# Designing a minibinder for a Caulobacter DUF1579 protein

Our target is a DUF1579 domain-containing protein from an unclassified Caulobacter.

Here is the target sequence: MSHAPSTAAALTGVWNGRYSYDGPYAPGDFVAVLFETGGHVGGTTHEPDWTGTTADRLLYATLEGARQGCDVRFAKTYDGSGGQTHTVRYQGELSPCGTEIEGAWAVPGVCTGRFLMIRPAGKAVAVEREAVEAV

And here is the starting minibinder: SREEEREEIMLRTHGLPAGASLDEKREELKELLEEFKKQFAGQSEEADKITDDDIDENFAEAKKLEKRRAKRKKKKAVA

The two are predicted to dock like this:
Amino acid sequence: MSHAPSTAAALTGVWNGRYSYDGPYAPGDFVAVLFETGGHVGGTTHEPDWTGTTADRLLYATLEGARQGCDVRFAKTYDGSGGQTHTVRYQGELSPCGTEIEGAWAVPGVCTGRFLMIRPAGKAVAVEREAVEAV
Amino acid sequence: SREEEREEIMLRTHGLPAGASLDEKREELKELLEEFKKQFAGQSEEADKITDDDIDENFAEAKKLEKRRAKRKKKKAVA
Repeated sequence: MSHAPSTAAALTGVWNGRYSYDGPYAPGDFVAVLFETGGHVGGTTHEPDWTGTTADRLLYATLEGARQGCDVRFAKTYDGSGGQTHTVRYQGELSPCGTEIEGAWAVPGVCTGRFLMIRPAGKAVAVEREAVEAV
Repeated sequence: SREEEREEIMLRTHGLPAGASLDEKREELKELLEEFKKQFAGQSEEADKITDDDIDENFAEAKKLEKRRAKRKKKKAVA
């Protein structure tokens, strides 16, 4: 029974994401750097400052949450950059190939929407397609 | 289509197709990663496992998408 170590945890890495609203607002694009240890998920995000005063101004947030199987949940809390300090709850599913997390976000009592986070296939833990086929 | 959605997310988060240099954006992300590691030093050893190679892999995918879109535009231009 192989306990072969992987070079990375399931979520550890660089992710590219988009959040959209259940209302008539433009979506936001963000980069997330995630790390996962023992099912606990941490990380950071950055995205353009939507006020747009400079091209290099970014909004930063921290991520804290957990993964259990394909269920991924985290709180994304803006760090005060650009005047933003609120927390967004994210809840989604990790795809079987490990390259997508898709789900819903909410600011309780304020707004809700959907999100998709993606990464290249390289480091994702994919189910071995041929190795798991039974015959 | 999900494939088109993934391409758009990848390109927009790297500042494409708005003409931003992929090389410049890659170096910017490496700098941000170093600042992130300083911010979380001592809180997670896992963060240290995210390397310049991980960033380069992420940007290599964006570069492939950029090239693919350029080829598609050339085909449409002759219509």

Every structure and binding change we discuss is a computational prediction, not an experimental observation.

## Round 1: I50→N

When introduced into the starting binder, I50→N is predicted to impair binding. I50 sits in a binder loop, resting against the target's T12 and V33. The variant cannot be placed reliably, but a polar amide plausibly suits that greasy spot less well. We keep isoleucine.

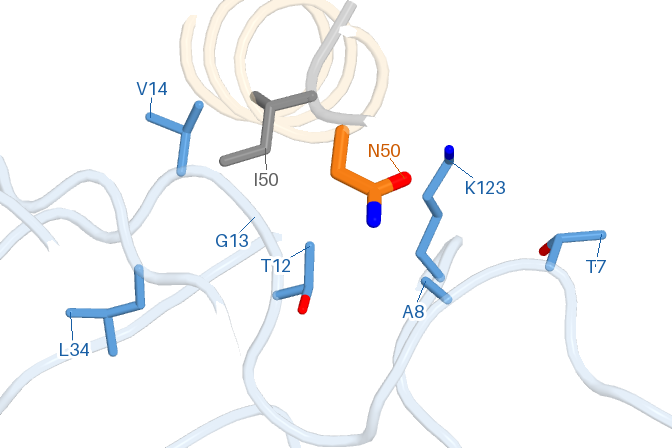
I50→N, overlaid on the earlier pose near target T12, G13 and V14, with the old side chain gray, the new one orange and target residues blue. In every panel, a dashed line is a polar contact in that particular model; the text goes by what most predictions agree on, which may be fewer bonds.

## Round 2: R6→H

For this binder, R6→H is expected to hinder binding. From helix 1, arginine forms a salt bridge with target E100, hydrogen-bonds to the backbone of T99 and R119, and leans on I118. Histidine is shorter and mostly uncharged, so it probably cannot do all that, though its pose is uncertain. Arginine stays.

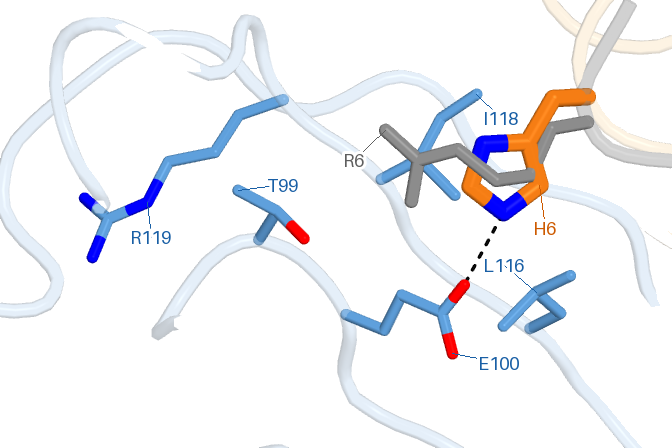
R6→H beside target T99, E100, I118 and R119.

## Round 3: I50→F

Relative to the current lead, still our starting design, I50→F seems to disfavor complex formation in the model. Again we get no trustworthy pose. With both an amide and an aromatic ring set aside, I suspect the target's T12 and V33 prefer something nonpolar and compact.

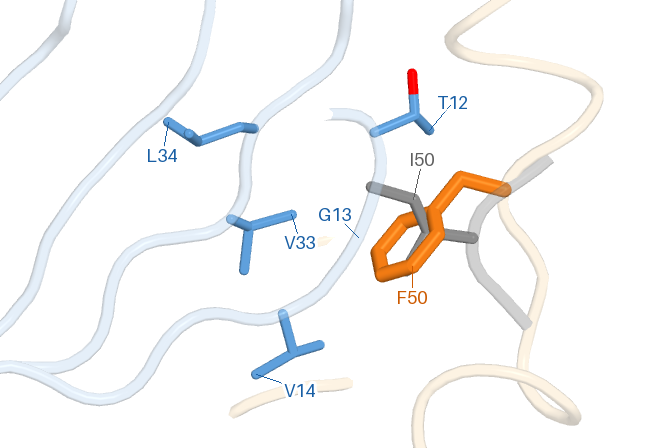
I50→F near target T12, V33 and L34.

## Round 4: H14→P

The predicted verdict on H14→P is a much improved binder. In the loop after helix 1, histidine only grazes target N16, whereas proline settles against D29, F30 and V31.

The binder's T13 gives up its contacts with target N16 and D29, but helix 2 gains: L32 meets target V31, E35 meets Y60, and Q39 hydrogen-bonds to T62. Proline's ring restricts the backbone, which may shape the loop so that this helix seats better. This becomes the current lead.

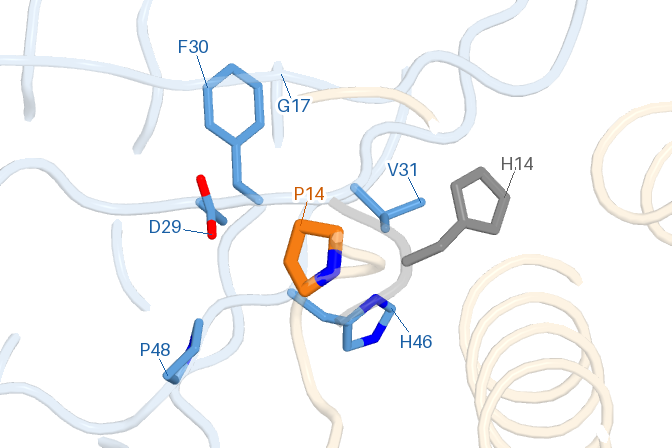
H14→P by target D29, F30 and V31, with the old binder overlaid on the new pose.

## Round 5: E46→R

Our model estimates that E46→R sharply diminishes binding. The glutamate, in binder helix 3, hydrogen-bonds to target T12 and lies against F35 and E36. Arginine is longer and donates hydrogen bonds rather than accepting them, which may spoil the fit; without a dependable pose, that remains a guess. We keep glutamate.

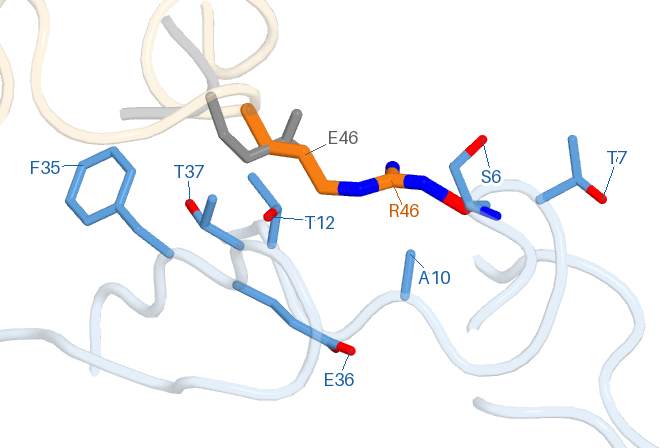
E46→R near target T12, F35 and E36.

## Round 6: N58→Q

Introduced into the current lead, N58→Q greatly impairs predicted binding. In helix 4, asparagine touches target V14 and hydrogen-bonds to N16. Glutamine keeps both, adding a bond to V14's backbone and contact with P120.

Over on helix 1, however, binder R6 loses its bond to target R119's backbone, and binder M10 leaves target N16. The contacts don't clearly explain so large a drop. Asparagine stays.

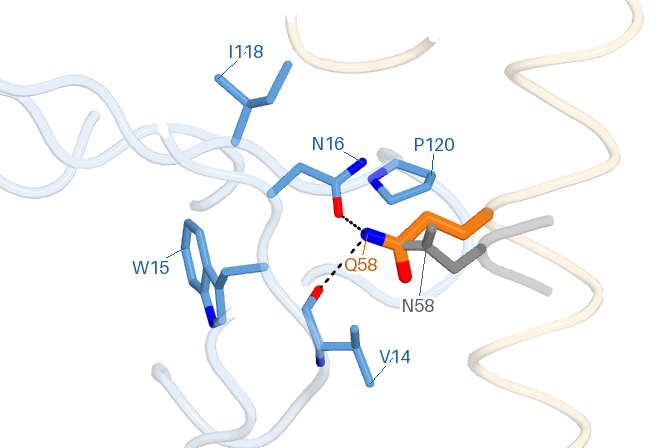
N58→Q among target V14, N16 and P120.

## Round 7: P14→L

For this binder, P14→L is predicted to hinder binding badly. Leucine abandons the target's D29, F30 and V31 and just brushes N16, as histidine did. Binder T13 recovers its old contacts, and the gains at L32, E35 and Q39 vanish. Hydrophobicity alone is apparently not enough, so proline remains.

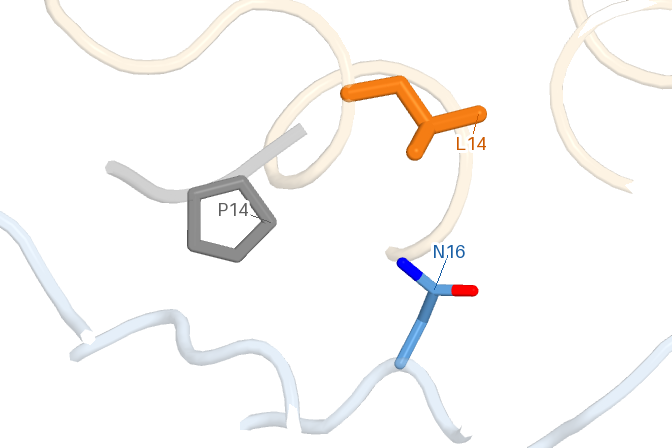
P14→L near target N16, with the old binder overlaid on the new pose.

## Round 8: R6→I

Against the current lead, R6→I seems to strongly disfavor the modelled complex. Isoleucine still touches target I118, but the E100 salt bridge and the hydrogen bonds to T99 and R119 are gone. Taken with histidine, this suggests the position needs arginine's reach and charged tip, which we retain.

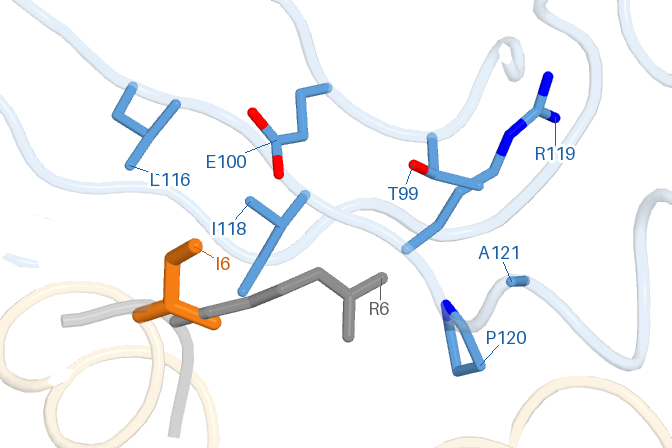
R6→I facing target T99, E100, I118 and R119.

## Round 9: F40→L

For F40→L, the computed verdict is a much weaker binder. On helix 2, phenylalanine covers target F35, G43 and T44; leucine reaches only F35. Binder P14 also slips off target D29 and F30, and new contacts elsewhere apparently don't compensate. Glycine leaves a flat surface that probably suits a broad ring, so F40 stays.

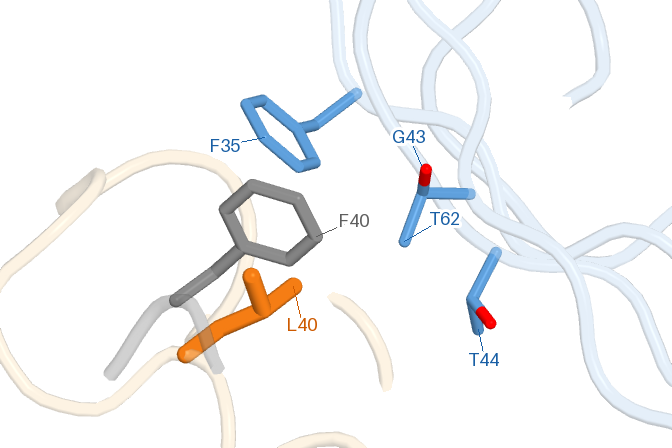
F40→L over target F35, G43 and T44.

## Round 10: E61→L

We estimate that E61→L diminishes binding. Both side chains rest on target P120 from helix 4, and binder E57 now touches it too, so the contacts offer no explanation. Making a contact greasier is no guarantee of a gain. We stay with glutamate.

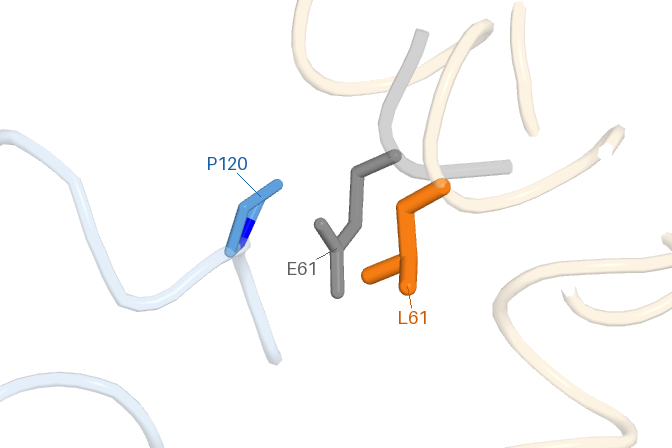
E61→L next to target P120.

## Round 11: F36→L

When introduced into this binder, F36→L is expected to impair binding severely. This helix 2 ring spans target V33, F35, G43 and T44, while leucine holds only V33 and T44. The loop shifts too: binder P14 loses its target contacts, and binder L16 takes over D29 and F30. The ring likely helps position the whole region, and we keep it.

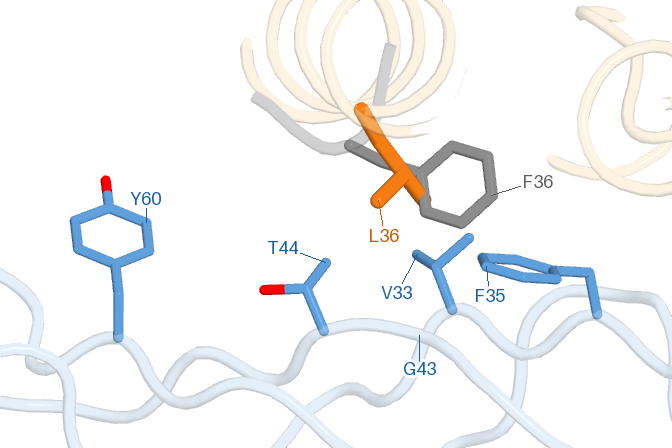
F36→L against target V33, F35, G43 and T44.

## Round 12: P14→F

In our predictions, P14→F hinders binding greatly. Phenylalanine lies on target N16 instead of D29, F30 and V31, and binder L32, E35 and Q39 again lose what they gained. Histidine, leucine and phenylalanine all miss that arrangement, which points to proline's backbone constraint. Proline stays.

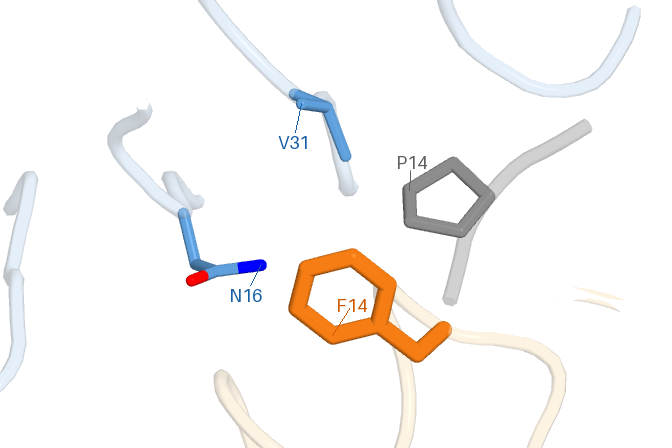
P14→F near target N16 and V31, with the old binder overlaid on the new pose.

## Round 13: R2→E

Relative to the current lead, R2→E seems to heavily disfavor complex formation in the model. At the start of helix 1, arginine forms salt bridges with target E100 and E102 and touches L116. Glutamate makes no lasting contact, and the binder adopts a different pose. Repulsion from that acidic pair is the likely cause, so we keep R2.

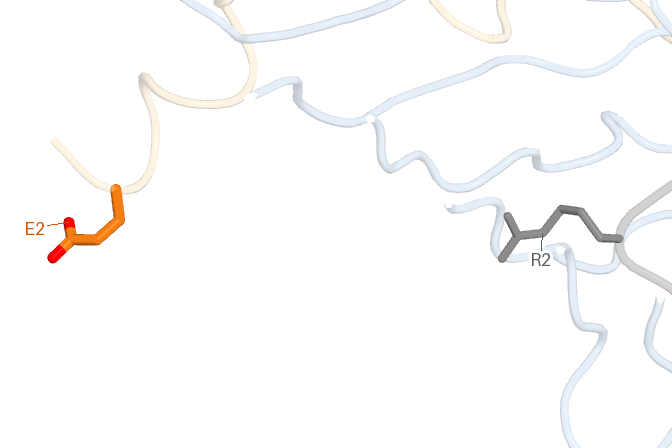
R2→E, with the old binder overlaid on the new pose and no target residue close enough to draw.

## Round 14: E5→V

The predicted verdict on E5→V is a greatly impaired binder. Glutamate rests on target L116, which valine hardly reaches. Binder R6 also loses its bond to target R119's backbone, and binder L32 and E35 leave target V31 and Y60. Valine is shorter and a poorer helix former, and either could unsettle helix 1. E5 stays.

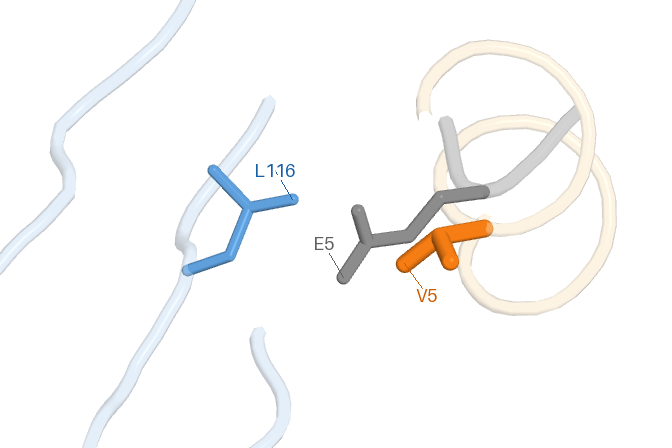
E5→V beside target L116.

## Round 15: V78→A

Our model estimates that V78→A boosts binding. Neither residue, at the far end of helix 4, has a persistent target contact, and the one change is that binder P14 loses target D29. The contacts don't explain the gain, although alanine does favor helices. We carry this substitution forward, alongside P14, in the current lead.

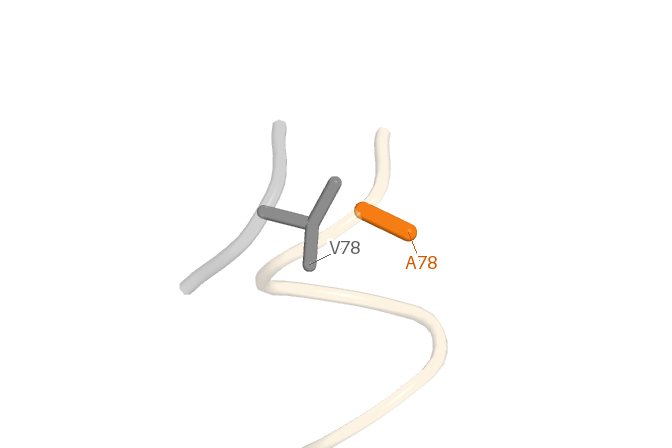
V78→A, with no target residue close enough to draw.

## Round 16: N58→Q

Introduced into this new lead, N58→Q again impairs predicted binding greatly. Glutamine keeps asparagine's contacts with target V14 and N16, and adds the V14 backbone bond and P120. This time helix 1 loses nothing, so the earlier losses there cannot be the whole explanation. The cause stays unclear, and we keep asparagine.

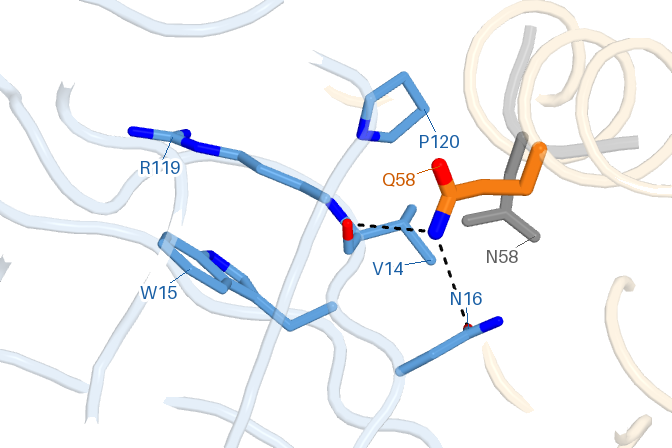
N58→Q among target V14, N16 and P120.

## What this target wants

The best design carries H14→P + V78→A. It has a confidently modelled interface and is predicted to bind far better than the start.

Here is its sequence: SREEEREEIMLRTPGLPAGASLDEKREELKELLEEFKKQFAGQSEEADKITDDDIDENFAEAKKLEKRRAKRKKKKAAA

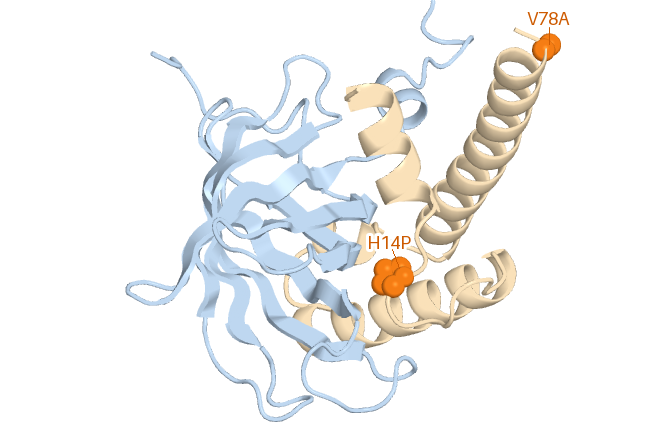
The final complex, with the target pale blue, the binder pale orange and the side chains that differ from the start as orange spheres.

So what do the predictions favor? On binder helix 1, they favor arginines at 2 and 6, facing the target's acidic E100 and E102, and glutamate at 5 against L116. In the following loop, they favor proline at 14, which ends up against target V31 and P48. On helix 2, they favor aromatic rings at 36 and 40, over the target surface around F35 and G43.

Further along the binder, they prefer E46 as a hydrogen-bond partner for target T12, compact nonpolar I50 against V33, and the short amide of N58 at N16. They also prefer E61 and A78, for unclear reasons. Binder I9, M10 and L32 add nonpolar packing, and D54 and E57 pair with target K123, but none of these is tested.

The predictions warn against removing the arginines' charge, shrinking the aromatic rings, replacing the proline or lengthening the amide at 58, even when the substitution appears to add contacts.